Designing a minibinder against a MarR family regulator

The target is a MarR family transcriptional regulator from Pseudonocardiaceae, or possibly one domain of it. Its binding site is mostly helical and mixes hydrophobic side chains with charged and polar ones.

The target sequence is: MKPLGWWLRHLHELLESSMAQTLDAESLTRRHWQVLNTIALGARTPEQVDTAMAPFVTGEGSMAPKVADLRARGWVDDDGTLTADGREAHTRVEERIKEFRAKAVESISDDDYRTTLRTLERCAANLEAA

The starting minibinder, 79 residues long, is: SLSEEEEKEEVARKAKGVQTLLTLVKNNPEASEEIREKAQAILDDMEKAFAEKSKKALKAAQRALAELIFANGDPFDLQ

Predicted complex (target, then binder):
């Protein structure tokens, strides 16, 4: 039986690979998707996108170039809101992500899934307290 | 001190930016009810935690906002 750390790394790599394949079908990077998703949720300016993403994009600079690329695709309008095409693209990618999630937990009960999350949280908490 | 006062002002400015964005999210008719409710919960937590205008409270709010956005797009891909 492989240890916890091996499974955590292996599962993370599989999740990252599946996400990358999903996004590549739309010629999107992970950062482009995160920007598109931030705009879909309500951000309208590159500064607001940067505010939302700042905790997790250290060293990458502003997301303004990603916003500009999405606008060049016709997915973001002059007001910084998703166009009809942009909303459709967001929905299409979101549905593919939901399908991949459903596959990843196929035949796993809700109780087992929740117990797994709770156990991982407890492990993390123990290490943070050390 | 001057450094402490400048830090509190920057924390307050950034917190307002986060609150403005969360307000846009919670009032977005194209966002799901679940997402709007989560945005409101983060705003409520900010009100409770922000009486002190601490850098810790700001980081917690920024992280919660980022997790809301990333989880909506890919809950397995948290930063």
């Amino acid at each position: 039986m492989k240890p916890l750390g091996w499974w955590l790394r292996h599962l993370h790599e599989l999740l990252e690979s599946s996400m990358a394949q999903t996004l590549d079908a739309e010629s999107l990077t992970r950062r482009h998707w995160q920007v598109l998703n931030t705009i879909a949720l309500g951000a309208r300016t590159p500064e607001q996108v940067d505010t939302a993403m700042a905790p997790f994009v250290t060293g990458e600079g502003s997301m303004a170039p990603k916003v500009a690329d999405l606008r060049a695709r016709g997915w973001v309008d002059d007001d910084g809101t998703l166009t009809a095409d942009g909303r459709e693209a967001h929905t299409r990618v979101e549905e593919r992500i939901k399908e991949f999630r459903a596959k990843a937990v196929e035949s796993i009960s809700d109780d087992d899934y929740r117990t797994t999350l709770r156990t991982l949280e407890r492990c993390a908490a123990n290490l943070e307290a050390a | 001190s001057l450094s402490e006062e400048e830090e509190k002002e920057e924390v307050a400015r950034k917190a307002k930016g986060v609150q403005t964005l969360l307000t846009l999210v919670k009032n977005n008719p194209e966002a799901s009810e679940e997402i709007r409710e989560k945005a409101q919960a983060i705003l409520d937590d900010m009100e409770k935690a922000f009486a002190e205008k601490s850098k810790k409270a700001l980081k917690a709010a920024q992280r919660a906002l980022a997790e809301l956005i990333f989880a909506n797009g890919d809950p397995f891909d948290l930063q």

The binder's first and third helices lie against target residues that include L41, A52 and F56, while its C-terminal tail reaches target L15, M19 and R101. Each candidate is made from the parent sequence, the best design so far, and compared with it. Every structure and every verdict on binding is computed rather than measured.

Is binding increased, decreased or unchanged by I35L/A71Q/D74E? Decreased, the prediction says, so the parent stays. In the parent, binder I35 rests on target L41, A71 grazes target R101, and D74 lies against target M19. The candidate cannot be placed reliably on the target, so its contacts offer no explanation, and no single mutation can be blamed.

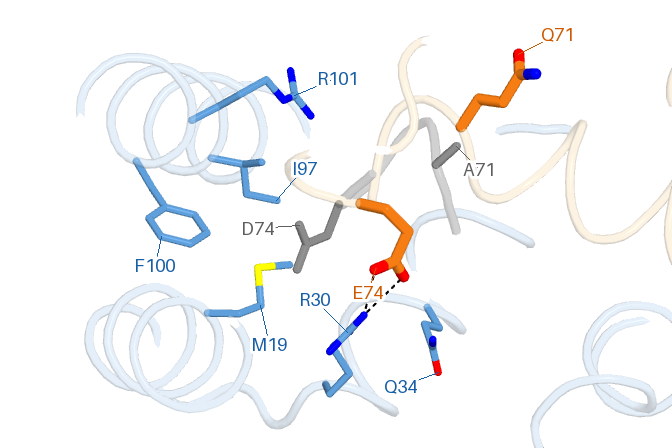
D74E and A71Q near target M19, R30 and R101, with old side chains in gray, new ones in orange and target residues in blue. Dashes in these pictures mark polar contacts in a single prediction; only those that persist from model to model count as bonds in the text.

True or false: Q79R binds less tightly than the parent sequence? False; predicted binding is roughly equal, and the mutation is not kept. Binder Q79 lies on target F56, whereas arginine reaches target V105 and Y113, hydrogen bonds to the I108 backbone and forms a salt bridge with D110. Binder N72 meanwhile lets go of target N37 and L41, so gains and losses may cancel.

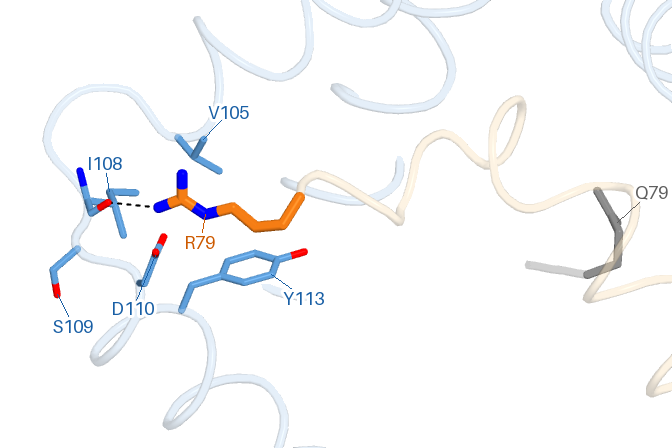
Q79R with target V105, I108, D110 and Y113, the old binder overlaid on the new pose.

If L21S/V25Y/F76L were made, would binding suffer? Yes, it is predicted to suffer badly. All three original side chains make hydrophobic contacts: L21 with target A43 and A52, V25 with target L41, and F76 with target L15 and R101. Disturbing them together plausibly undermines both helix and tail, though there is no trustworthy model of this complex to confirm it.

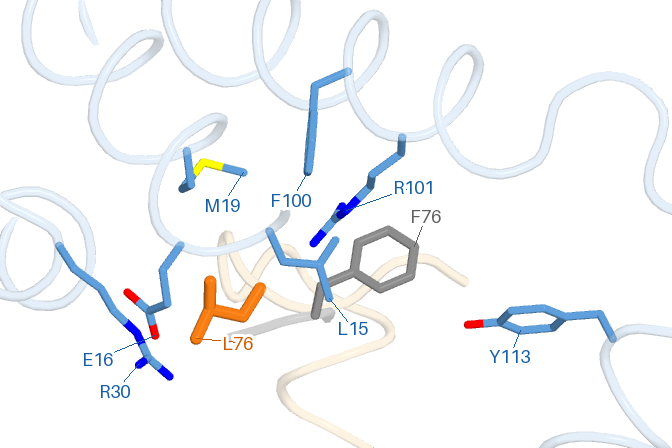
F76L among target L15, M19, F100 and R101.

Compared with the parent sequence, does V25K/F70L/A71Q have improved binding? No, computed binding declines steeply. The mutations put a charge where binder V25 meets target L41, remove the ring that binder F70 lays against target Q34 and F56, and enlarge binder A71 near target R101. Any of these could hurt, and the candidate's placement is too uncertain to say which does.

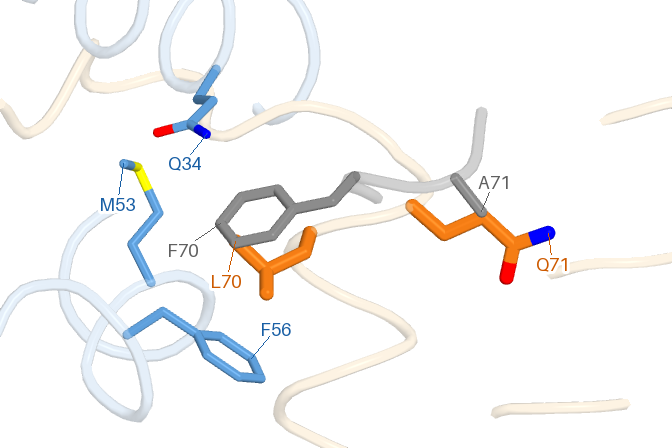
F70L and A71Q with target Q34, M53 and F56, the candidate overlaid on the earlier pose.

Does Q79L strengthen binding? No, modelled binding stays about the same, and the starting design remains the parent. Leucine rests on target F56 just as glutamine does. The binder shifts, bringing its K14 and V18 onto target P55 but breaking the hydrogen bonds from its N28 to the target backbone, which looks like an even trade.

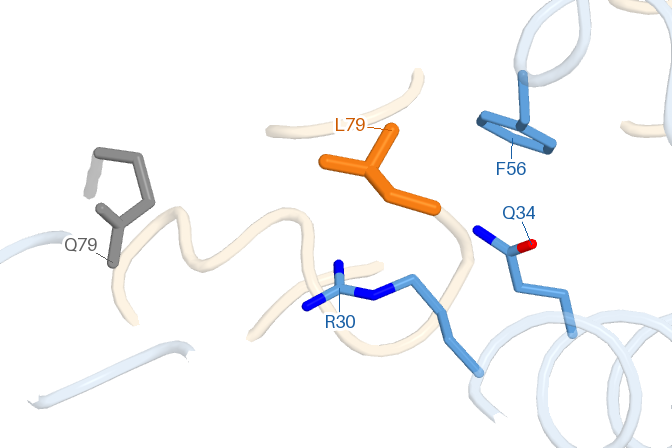
Q79L with target R30, Q34 and F56, the old binder overlaid on the new pose.

Does L21V gain or lose affinity for the target? It gains predicted affinity and becomes the parent sequence. On the first helix, leucine contacts target A43 and A52, while valine contacts target Q48 and T51. The shorter branched side chain may let this helix sit more comfortably. That is only an inference, since contacts also disappear, including the salt bridge from binder E30 to target R87.

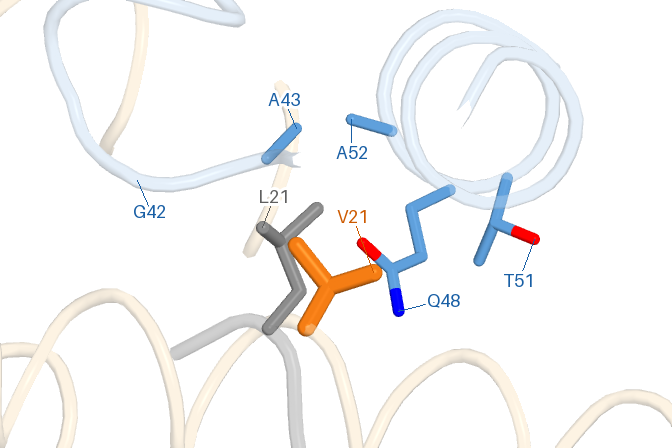
L21V among target A43, Q48, T51 and A52.

How would you classify binding after G73T: increased, decreased or unchanged? Increased, by prediction, and G73T joins L21V in the parent sequence. The glycine, early in the tail, has no lasting contact in the L21V design. Threonine lies against target W33 and N37 and makes a backbone hydrogen bond to W33. It probably supplies surface that glycine lacks, and it may also restrain a flexible loop.

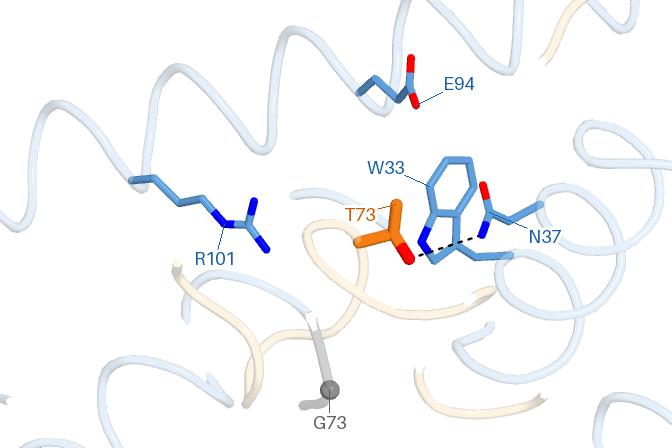
G73T with target W33, N37, E94 and R101, the old binder overlaid on the new pose.

Is it true that L24I/L65V/Q79V binds less tightly than the parent? True, it is predicted to bind far less tightly. Binder position 24 touches target G42 either way, but V65 scarcely reaches target A52, on which L65 rests. Binder position 79 goes from grazing target R101 to contacting L15, A104 and Y113, while binder N28 loses a hydrogen bond to target A40. Looser helix packing may be the cause, but no mutation is isolated.

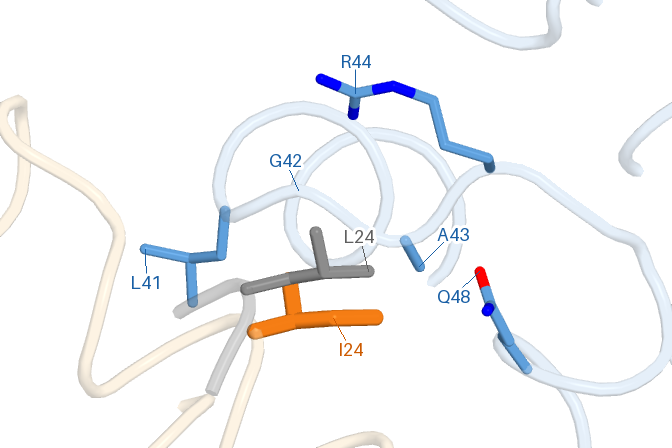
L24I beside target L41, G42, A43 and R44.

Would binding suffer with E47K/F50M/P75F? Yes, computed binding falls sharply. Binder positions 47 and 50, on the second helix, have no stable target contact before or after. In the tail, P75 sits on target M19, whereas phenylalanine goes to target L15 and R101, and the binder shifts. Losing proline's rigidity could reshape the tail, or the helix mutations could disturb the binder's own fold.

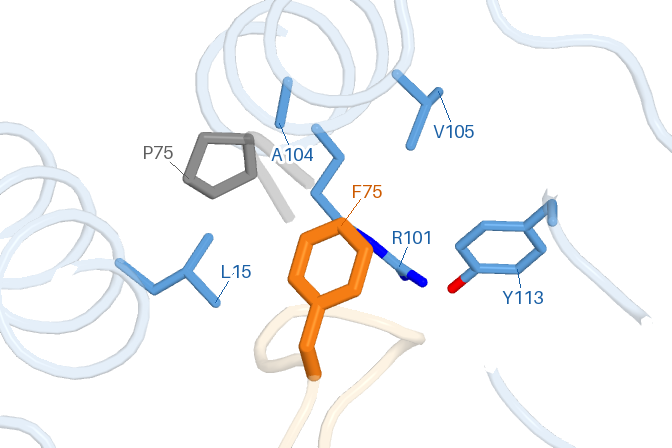
P75F with target L15, R101 and Y113, the old binder overlaid on the new pose.

Can you tell whether N72R improves on the parent sequence? It does not; predicted binding declines. Binder N72 only brushes target R101, and arginine only brushes target E94 and R101, forming no salt bridge. A positive charge near R101 may be unwelcome, and binder N28 no longer rests on target L41, but these small changes explain little.

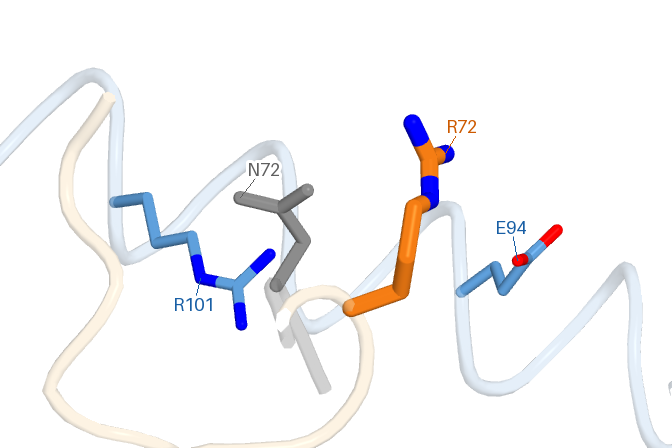
N72R near target E94 and R101.

Does V25I make binding stronger? No, it is expected to stay about the same, and valine is retained. Binder V25 now only skims target L41, and isoleucine's extra carbon closes the gap. The added hydrophobic contact looks attractive, yet a fuller interface does not always mean a better design.

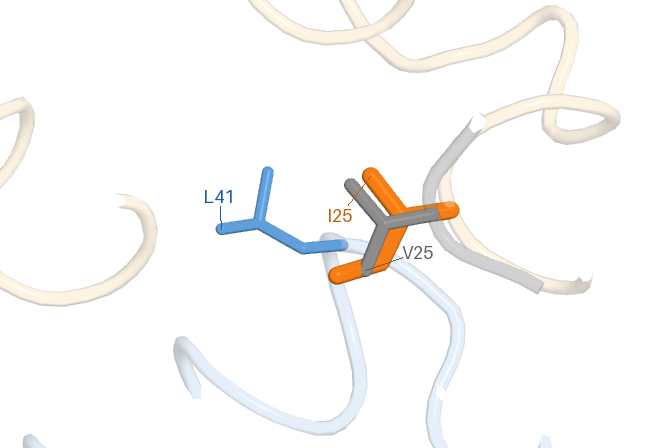
V25I beside target L41.

Is affinity gained or lost with D77Y? Neither; predicted affinity is conserved, and the parent stands. Both aspartate and tyrosine at this tail position hydrogen bond to target R101 through their backbone. A main-chain contact can survive a large change of side chain, which probably explains the tolerance.

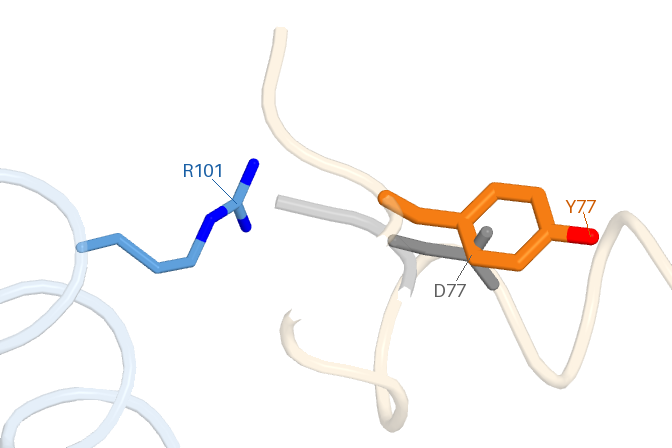
D77Y beside target R101.

Does I69S leave binding increased, decreased or unchanged? Greatly decreased, according to the prediction. Binder I69, on the third helix, nestles against target T38 and L41 and makes a backbone hydrogen bond to target N37. Small, polar serine keeps none of this. The binder shifts, and its V21 leaves target Q48 and T51, suggesting that the isoleucine is a hydrophobic anchor that positions both contacting helices.

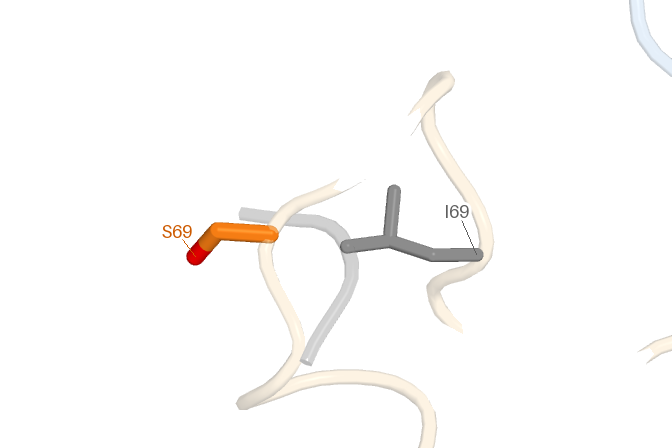
I69S, the old binder overlaid on the new pose, with no target residue close enough to be drawn.

True or false: N28K/E30D/T73V holds the target less tightly than the parent? True, modelled binding is weaker. Binder N28 hydrogen bonds to the backbone of target A40 and L41; lysine merely lies there and brings its positive charge near target R87. Binder D30 loses the contact E30 has with R87. Binder V73 still touches target W33 and N37, but without the backbone hydrogen bond. Lost polar contacts may be responsible, though their shares cannot be separated.

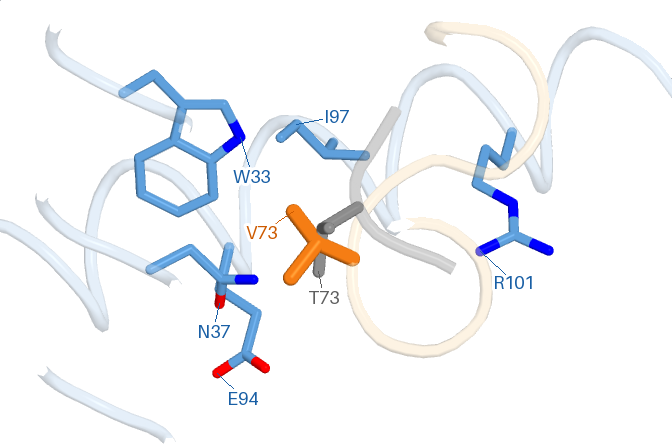
T73V among target W33, N37, E94 and I97.

If we made E67K/N72P/Q79D, would binding suffer? No, predicted binding improves, and this candidate becomes the parent sequence. Binder position 67 has no steady partner either way. N72 and Q79 only graze target R101, whereas P72 makes a backbone hydrogen bond to it, and D79 hydrogen bonds to target Y113 and forms a salt bridge with target R114. Binder L78 also settles onto target A104 and V105. The tail seems better seated, perhaps stiffened by proline, but the credit belongs to the set.

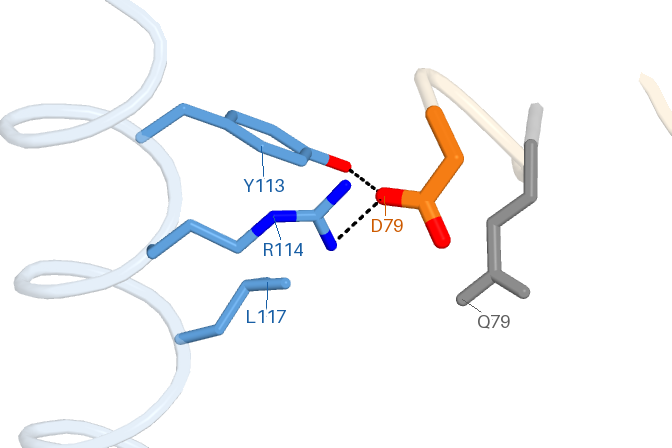
Q79D with target Y113, R114 and L117.

Set against this new parent, has L78A improved binding? No, computed binding drops a long way. Binder L78 fills a largely hydrophobic patch formed by target L15, R101, A104, V105 and Y113, where alanine makes no stable contact. Its neighbours D77 and D79 also lose their backbone hydrogen bonds to the target, so the leucine appears to pin down the end of the tail.

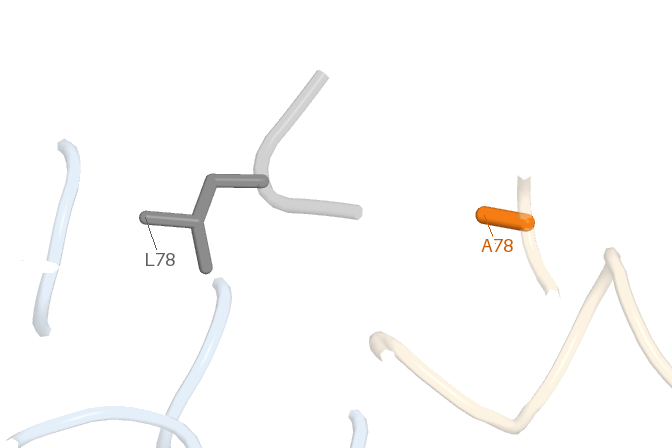
L78A, the old binder overlaid on the new pose, with no target residue near enough to show.

Does F70L strengthen the binder's hold? No, binding is predicted to get much weaker. Binder F70 lies against target Q34, M53 and F56. Leucine keeps Q34 and F56 but misses M53, and some tail contacts rearrange. Hydrophobicity alone seems insufficient here; the ring's reach and flat face probably matter. F70L may therefore also contribute to the poor showing of V25K/F70L/A71Q.

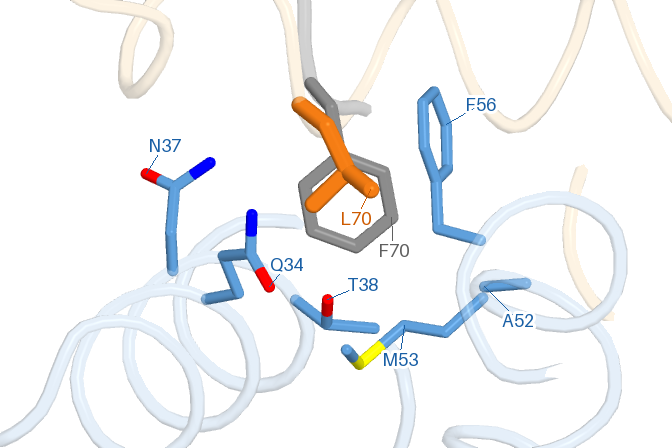
F70L among target Q34, M53 and F56.

Does P72W/D74A/D77Y gain or lose affinity? It loses a great deal of predicted affinity. In the parent, each of these binder residues offers a backbone hydrogen bond to target R101. Now W72 turns to target N37 and L41, A74 has no steady contact, and Y77 moves to target M19 and R30. Since D77Y alone is tolerated in an earlier parent, the other mutations or the combination probably spoil the tail's shape around R101.

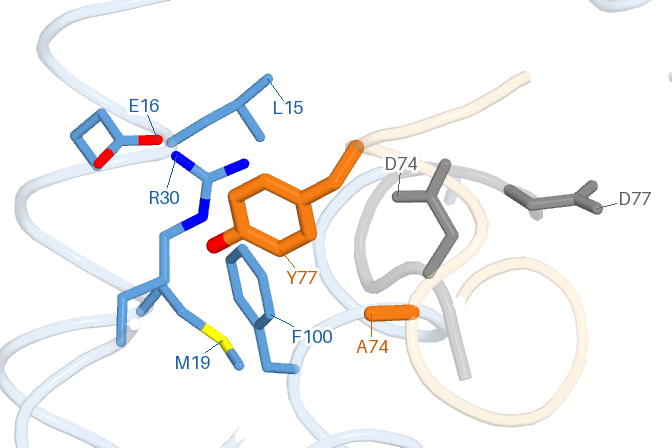
D77Y and D74A with target E16, M19 and R30, the old binder overlaid on the new pose.

Would you call binding increased, decreased or unchanged with D79R? About unchanged in the prediction, so aspartate stays. Binder D79 pairs with target Y113 and R114. Arginine instead forms a salt bridge with target D110, hydrogen bonds to the backbone of target V105, I108 and S109, and lies against V105 and Y113. The target offers both charges here, which may be why either residue serves.

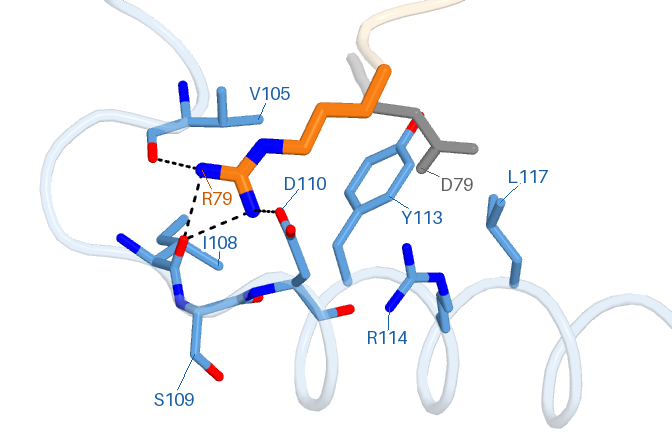
D79R among target V105, D110, Y113 and R114.

The best design overall carries L21V/E67K/N72P/G73T/Q79D. It is predicted to bind far better than the start, with a confidently modelled interface.

Its sequence is: SLSEEEEKEEVARKAKGVQTVLTLVKNNPEASEEIREKAQAILDDMEKAFAEKSKKALKAAQRALAKLIFAPTDPFDLD

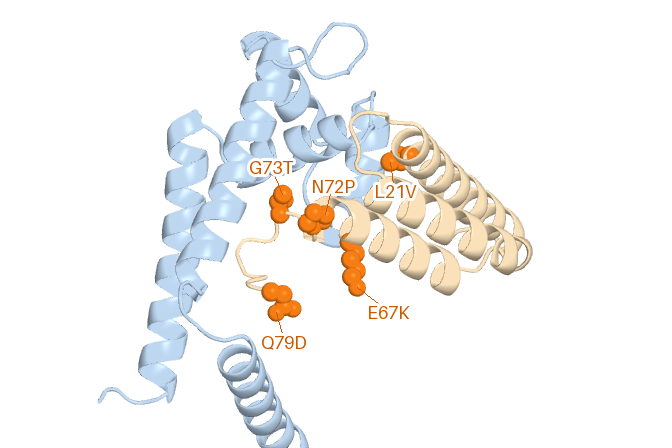
The whole final complex, with the target in pale blue, the binder in pale orange and side chains that differ from the start as orange spheres.

What, then, does this target want from a binder? Most clearly, the predictions favor substantial hydrophobic anchors: isoleucine at binder position 69 against target T38 and L41, an aromatic ring at 70 against target Q34, M53 and F56, and leucine at 78 in the patch around target L15, V105 and Y113. They also favor compact branched side chains at two places, valine at 21 beside target Q48 and T51, and threonine at 73 beside target W33.

The favored tail presents the backbone of binder residues 72, 74 and 77 to target R101. Prolines at 72 and 75, leucine at 65, phenylalanine at 76 and a hydrogen-bonding asparagine at 28 look worth keeping, although that evidence comes from combined mutations. There is more freedom at binder position 79, which accepts either charge, and some at 25 and 77, which tolerate isoleucine and tyrosine respectively. The predictions argue against shrinking the anchors, putting arginine at 72, or reshaping the tail so that it lets go of target R101.